# Swaps in a minibinder against a Bacillota ATP-cone domain-containing protein

The target is an ATP-cone domain-containing protein from Bacillota: MNDLTKILFDYFKDNDIDPNKVANIIEDAKINVLDEMFGEEGEWVLKKLGSVESFDKEKIFHSIAQTSDSSGAKMNASDVNIIVEDVLKKMKSIKRNVYPTTEIRGYVEEALKEEGYGKVLEAYKNI

The starting minibinder is: LLERMKEVAENGIKGPESYEGVPYDELEELIEEYREKVLSGKATEEEERVFKAMMKVLFILLGMD

The predicted pose of the binder on its target:
């Protein structure tokens, strides 16, 4: 058992942590540690496989535009930019600069719902 | 590229080998071709699965998986 595993096990045991909550607690710790390590030098995306890359709003734009084109309810570039700006506002409202992809996708889905793009939202959720 | 996306459609994404080295611009062109078939109702069930696989790979390349 490596040193970090022992430290985490003793912590969870000593605090009577419900085993079903451990994964989320560790995920939150991972995000916050990475934020301490990267967050003062810009905004970063934590990918599903664990790599961290620089945030690029154009990638968000392209993901929405490609999905919109596939939905049968195509959005023009101006409409897509409104969604991107809504996402950027949500990202700026939180206290960290490292974002899991699932969090960014949640902001996109929330913005699509709020702006009334239900067909695009449904297509986006299924990717 | 197309054969690689057919493999992903059949077997799912198995790890980085399923998408590493996929050229973004070529993937977009192939997606556009398949999108036209899907939206016009002319795509087979296999072609729809391939299209969905390509969209998943696109999202991985965009860091949106």
């Amino acid at each position: 058992m490596n040193d970090l595993t022992k430290i985490l096990f003793d912590y969870f045991k000593d605090n009577d942590i419900d085993p079903n909550k451990v994964a989320n607690i560790i995920e939150d710790a991972k995000i916050n540690v990475l934020d301490e390590m990267f967050g003062e030098e810009g905004e970063w995306v934590l990918k599903k496989l664990g790599s961290v890359e620089s945030f690029d709003k154009e990638k968000i734009f392209h993901s929405i535009a490609q999905t919109s084109d596939s939905s049968g309810a195509k959005m023009n570039a101006s409409d897509v930019n409104i969604i991107v700006e809504d996402v950027l506002k949500k990202m700026k409202s939180i206290k960290r600069n490292v974002y899991p992809t699932t969090e960014i996708r949640g902001y996109v889905e929330e913005a699509l719902k709020e702006e009334g793009y239900g067909k695009v939202l449904e297509a986006y959720k299924n990717i | 590229l197309l054969e690689r996306m057919k493999e992903v459609a059949e077997n799912g994404i198995k790890g980085p080998e399923s998408y590493e080295g996929v050229p973004y611009d070529e993937l977009e062109e192939l997606i556009e071709e398949y999108r036209e078939k899907v939206l016009s109702g002319k795509a087979t069930e296999e072609e729809e699965r391939v299209f969905k696989a390509m969209m998943k790979v696109l999202f991985i390349l965009l860091g949106m998986d």

All structures, and the effect of each swap on binding, are computed rather than measured.

1. There is reason to expect that M64W weakens binding relative to the starting design, our first parent. The binder's loop residue Met64 rests against target Ile60, Ser63 and Ile104, with a backbone hydrogen bond to Arg105. Tryptophan adds packing against Arg105 and a hydrogen bond to Ser63 but loses the backbone bond, perhaps because its bulk shifts the loop. The parent stays.

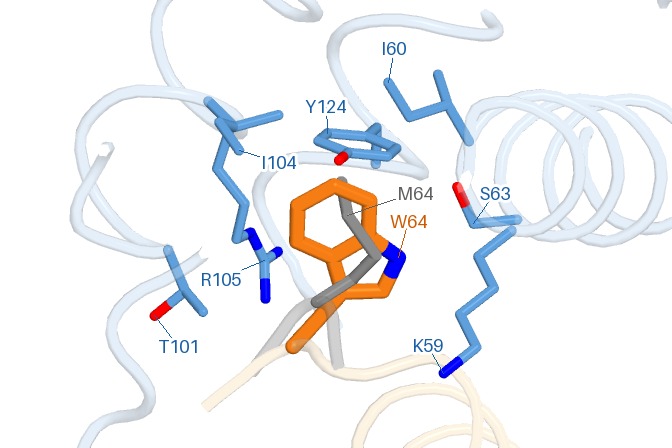
M64W near target Ile60, Ser63, Ile104 and Arg105, with the old side chain gray, the new one orange and target residues blue. These views use one predicted model apiece and draw its polar contacts as dashes; the description keeps to bonds found in a majority of the models.

2. The L39V variant shows essentially unchanged predicted binding. Leu39, in the binder's third helix, only grazes target Asp69, Ser70 and Gly72, while valine settles against Ser70. A smaller aliphatic group apparently serves just as well at this light contact, and the parent is retained.

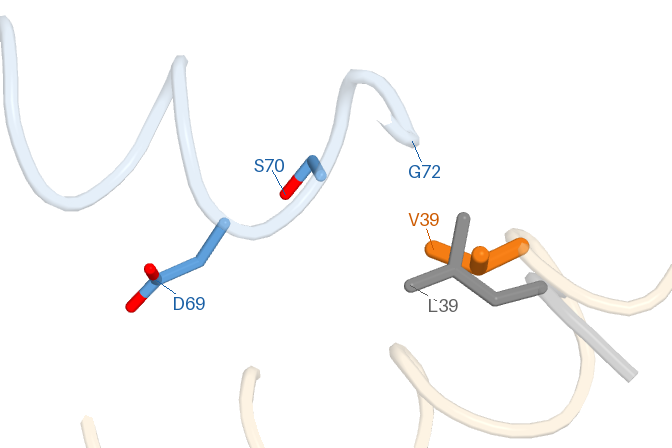
L39V beside target Asp69, Ser70 and Gly72.

3. The call on P16F with F59L: a large predicted affinity loss. Binder Pro16 lies against target Leu49, a contact phenylalanine fails to keep. In the binder's fourth helix, Phe59 spans target Ser63, Arg105, Tyr124 and Ile127, whereas leucine no longer reaches Arg105 or Tyr124. Either loss could be responsible, and both swaps are dropped.

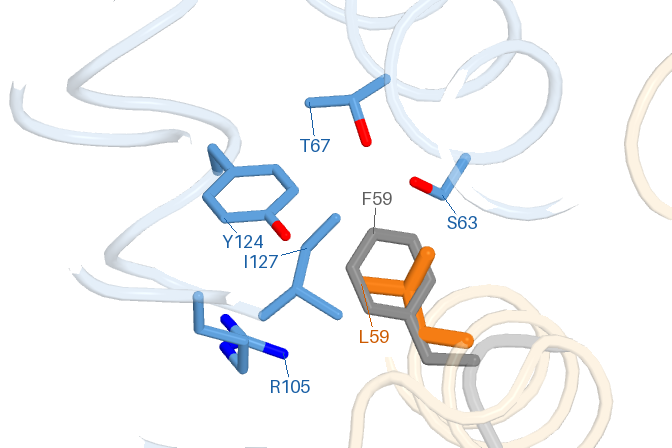
F59L with target Ser63, Arg105, Tyr124 and Ile127.

4. So, L39K plus F59I versus the parent: the variant is predicted to bind far more weakly and is discarded. It cannot be placed reliably on the target, so there are no new contacts to read. Removing the binder's well-packed Phe59 ring is again a suspect, but the lysine may contribute.

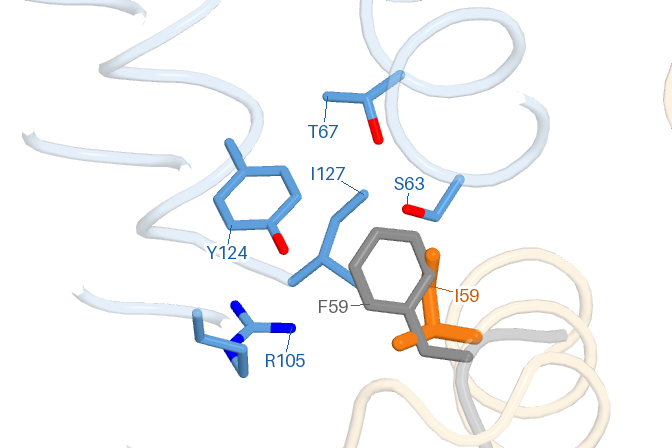
F59I with target Ser63, Arg105, Tyr124 and Ile127.

5. Relative to the parent, L62D makes a poorer predicted binder. Leu62, in the binder's fourth helix, lies along target Lys59, His62 and Ser63; aspartate reaches only Lys59. A short, charged side chain probably covers this helical surface less well. Binder Met64 and Asp65 gain contacts with target Arg105 and Lys48, respectively, without making up the difference, so the parent stands.

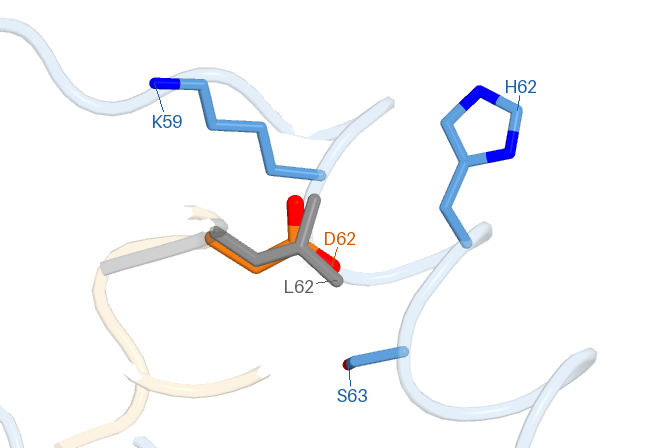
L62D against target Lys59, His62 and Ser63.

6. On R4K with M64L: the pair seems to help modelled binding, and the variant becomes the parent. Binder position 4, in the first helix, has no lasting target contact with either residue. Leu64 keeps target Ile60 and the backbone bond to Arg105 while giving up Ser63 and Ile104. Its location makes M64L the likelier contributor, but it is not isolated, and the contacts don't explain the gain.

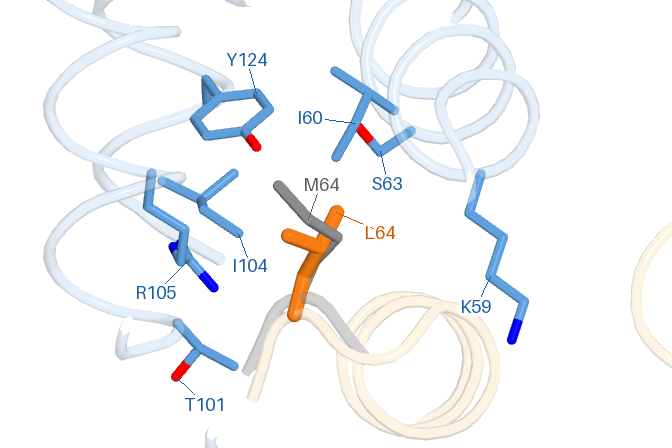
M64L among target Ile60, Ser63, Ile104 and Arg105.

7. We can expect D25E to make binding neither stronger nor weaker. Neither acid engages the target from this spot in the binder's third helix, and the charge is conserved. A backbone hydrogen bond appears between binder Asp65 and target Thr101 without evident benefit. The swap is not kept.

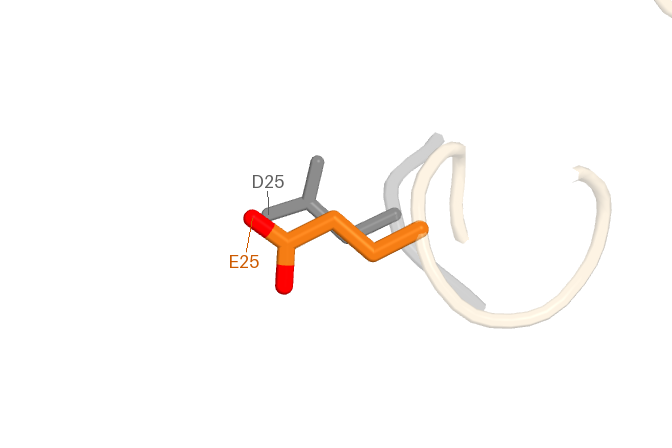
D25E, with no target residue close enough to draw.

8. The L39E variant shows reduced predicted binding and is set aside. Like the binder's leucine, glutamate only brushes target Asp69 and Ser70, and it loses the slight touch on Gly72. Placing a negative charge near Asp69 is a plausible cost.

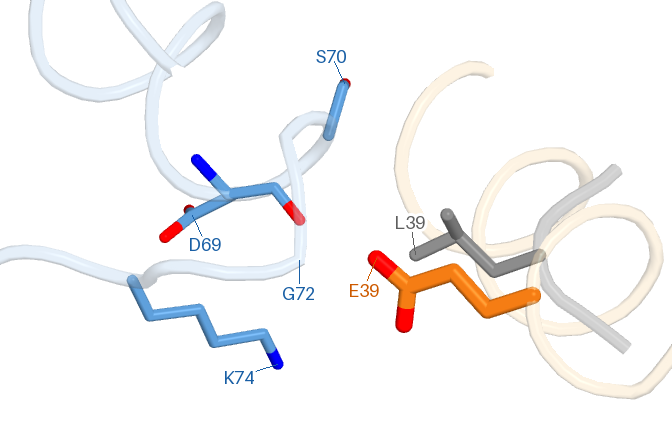
L39E near target Asp69, Ser70, Gly72 and Lys74.

9. The call on M55H, K56Y, L62D and D65E: a large drop in computed affinity, so none is kept. In the binder's fourth helix, His55 retains methionine's contacts with target Gln66 and Ile127 and adds a hydrogen bond to Ser70, while Tyr56 sits more firmly against target Ile127. The binder's terminal Glu65 forms salt bridges to target Lys48 and Arg105. However, binder Asp62 loses target His62 and Ser63, and binder Leu64 loses its backbone bond to Arg105. L62D was unfavorable alone and probably explains part of the drop.

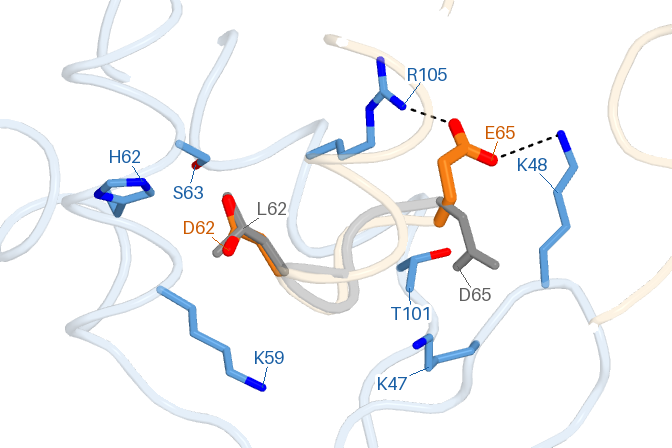
D65E and L62D with target Lys48, Lys59, His62, Ser63 and Arg105.

10. So, I60E plus D65E versus the parent: they are predicted to bind about equally, and the parent stays. Binder Ile60 skims target Lys47, whereas Glu60 makes a salt bridge and a backbone hydrogen bond to it. Binder Glu65 again pairs with target Lys48 and Arg105. Meanwhile, binder Pro16 and Phe51 lose their packing against target Leu49 and Ser70, respectively, which may cancel any benefit.

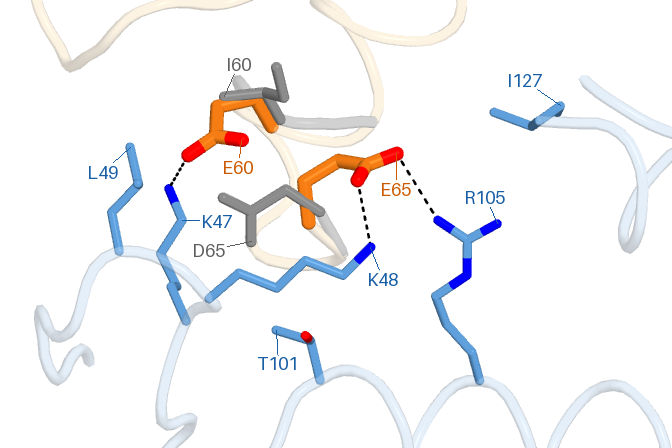
D65E and I60E with target Lys47, Lys48 and Arg105.

11. Compared with the parent, I60V with L64M gives a poorer predicted binder and is rejected. Binder position 60 just grazes target Lys47 either way. Met64 keeps the backbone bond but trades target Ile60 for packing against Ile104 and Arg105. This fits a preference for leucine at 64, though the valine could share the blame.

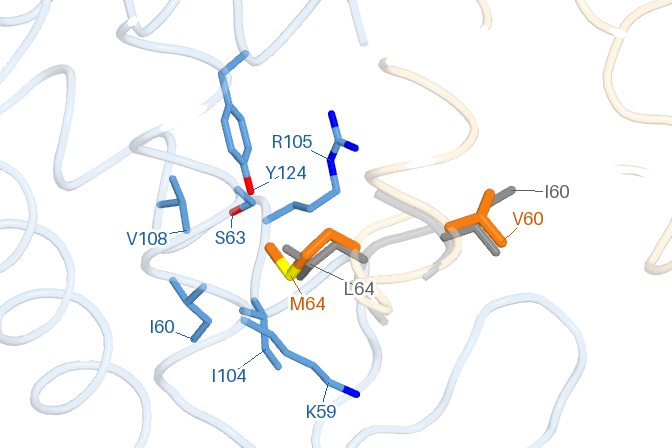
L64M and I60V with target Ile60, Ile104 and Arg105.

12. As for L39W, it seems to hurt modelled binding and is dropped. Where the binder's leucine made only glancing contact, tryptophan hydrogen-bonds to the backbone of target Asp69 and leans on Gly72 and Lys74. These added contacts don't explain the loss, though the large ring may be awkward to accommodate.

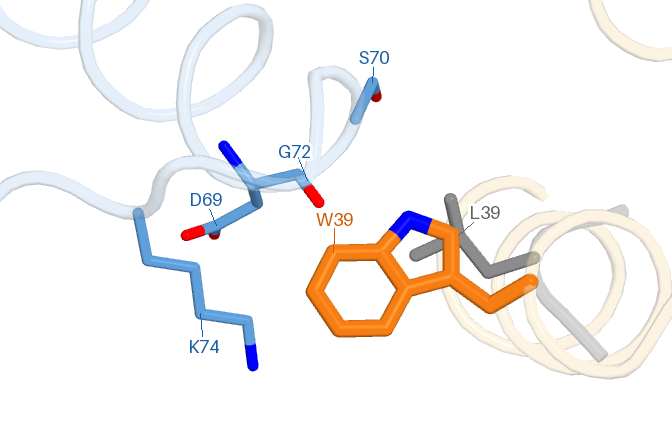
L39W beside target Asp69, Gly72 and Lys74.

13. There is reason to expect that E28H with I31V leaves binding about the same. Both positions, in the binder's third helix, lightly touch target Gln66 in the parent. His28 hydrogen-bonds to it, while Val31 remains marginal. The binder's tail gains contacts with target Lys47, Lys48 and Ile104, but binder Phe51 leaves target Ser70. The changes may balance out, and the parent is kept.

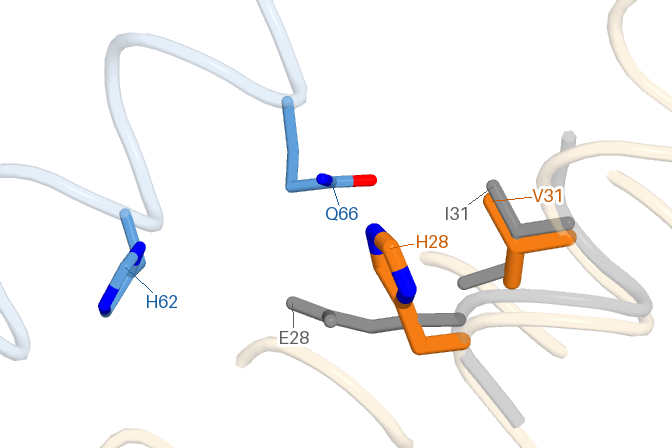
E28H and I31V near target His62 and Gln66.

14. The F51H variant shows improved predicted binding and becomes the parent. Phe51, in the binder's fourth helix, simply rests against target Ser70, whereas histidine hydrogen-bonds to it. A ring that offers the serine a polar partner plausibly suits this spot better. Binder Leu39 also settles against target Gly72.

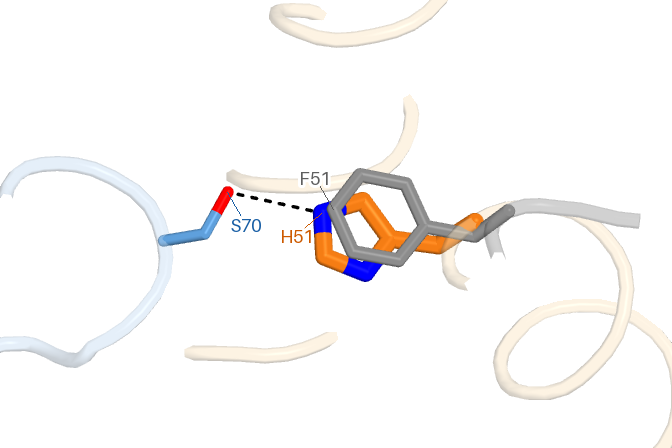
F51H beside target Ser70.

15. The call on L64Y: a predicted affinity loss, so leucine stays. Binder Tyr64 preserves the contact with target Ile60 and the backbone bond to Arg105, and also reaches Lys59, Thr101 and Ile104. No lost contact accounts for the result. Together with tryptophan in trial 1, it suggests that large aromatics fit this site poorly.

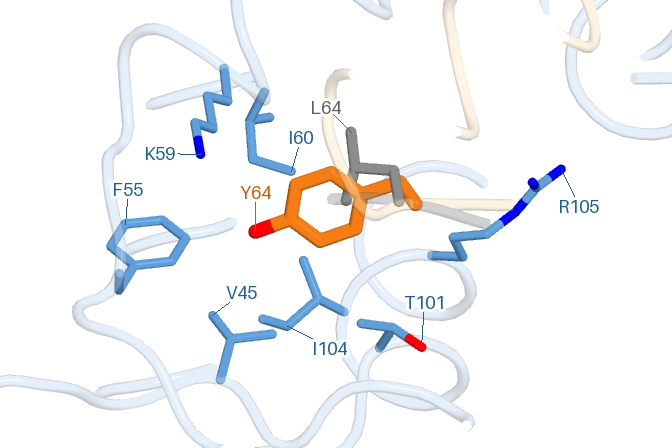
L64Y among target Lys59, Ile60, Thr101, Ile104 and Arg105.

16. So, E32D, E48K, I60V and L64M versus the parent: the variant is expected to bind more weakly and is not kept. Binder positions 32 and 48 stay off the interface, Val60 loses the faint touch on target Lys47, and Met64 matches leucine's contacts. That explains little, although I60V and L64M were also unfavorable together in trial 11.

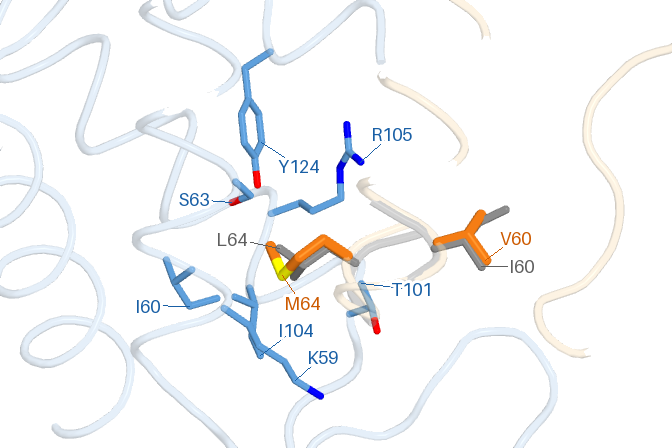
L64M and I60V near target Ile60, Ile104 and Arg105.

17. Relative to the parent, G15N, S18E, V22I and P23D make a better predicted binder, and all are carried forward. These positions lie in and around the binder's second helix, and none holds a target contact before or after. However, binder Glu20 gains a salt bridge to target Lys47. The swaps may reposition this segment, but no single one can be credited.

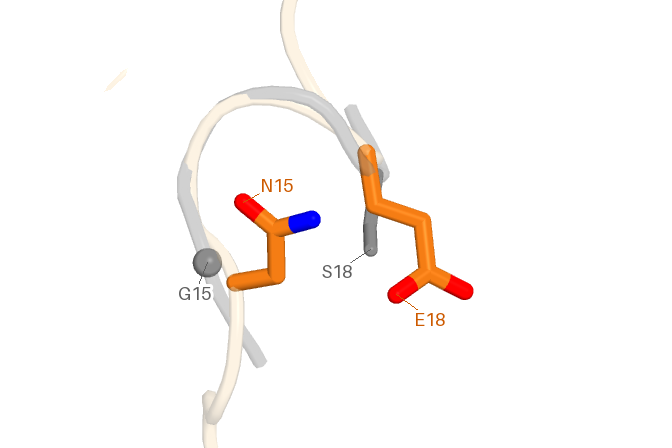
G15N and S18E, with no target residue close enough to draw.

18. On E20D, E28D, L39V and G63F: the set seems to hurt modelled binding badly, and the parent stands. The binder's shorter Asp20 loses the bridge to target Lys47. Binder Asp28 hydrogen-bonds to target His62 as well as Gln66, and binder Val39 adds contact with target Ser70. In the binder's tail, Phe63 presses against target Lys47, Glu53 and Lys59, where glycine made little contact. Despite further packing gains, binder Arg35 loses its bonds to target Ser70 and the Gln66 backbone, and binder Asp65 its bond to target Thr101. Replacing a flexible glycine with a bulky ring may shift the binder, but the causes cannot be separated.

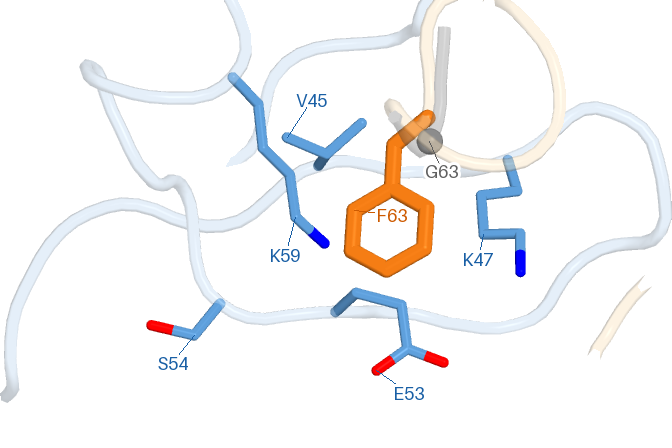
G63F with target Lys47, Glu53 and Lys59.

The best design carries R4K, G15N, S18E, V22I, P23D, F51H and M64L, and is predicted to bind far better than the start: LLEKMKEVAENGIKNPEEYEGIDYDELEELIEEYREKVLSGKATEEEERVHKAMMKVLFILLGLD

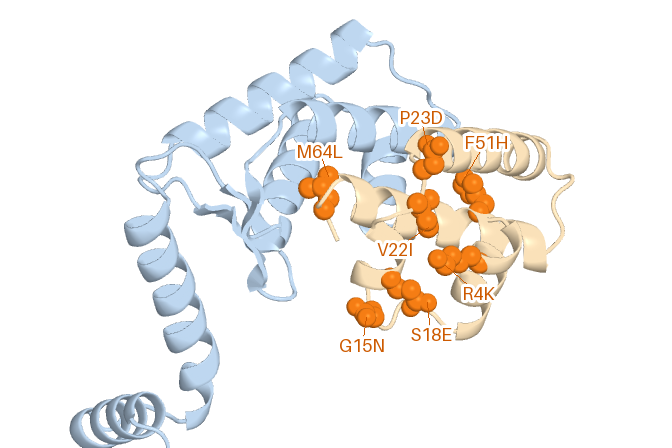
The final complex, with the target pale blue, the binder pale orange and side chains that differ from the start as orange spheres.

The predictions favor a hydrophobic face on the binder's fourth helix: Met55 and Leu58 against target Gln66, Phe59 reaching target Arg105, Tyr124 and Ile127, and Leu62 along target Lys59, His62 and Ser63. At binder position 64, they favor leucine against target Ile60, with its backbone bonded to Arg105. The evidence for Phe59, and for leucine over methionine at 64, comes only from combined swaps.

Around that face, they favor matched polar partners: binder His51 for target Ser70, binder Arg35 for target Gln66, Asp69 and Ser70, a hydrogen-bonding residue at binder position 28 for Gln66, and probably binder Glu20 for target Lys47. Binder Pro16 supplies a contact with target Leu49, and binder position 39 does best with leucine or valine.

On the binder, they disfavor aspartate at 62, glutamate or tryptophan at 39, large aromatics at 64 and possibly bulk at 63. Extra contacts alone, including salt bridges from positions 60 and 65, do not reliably improve predicted binding.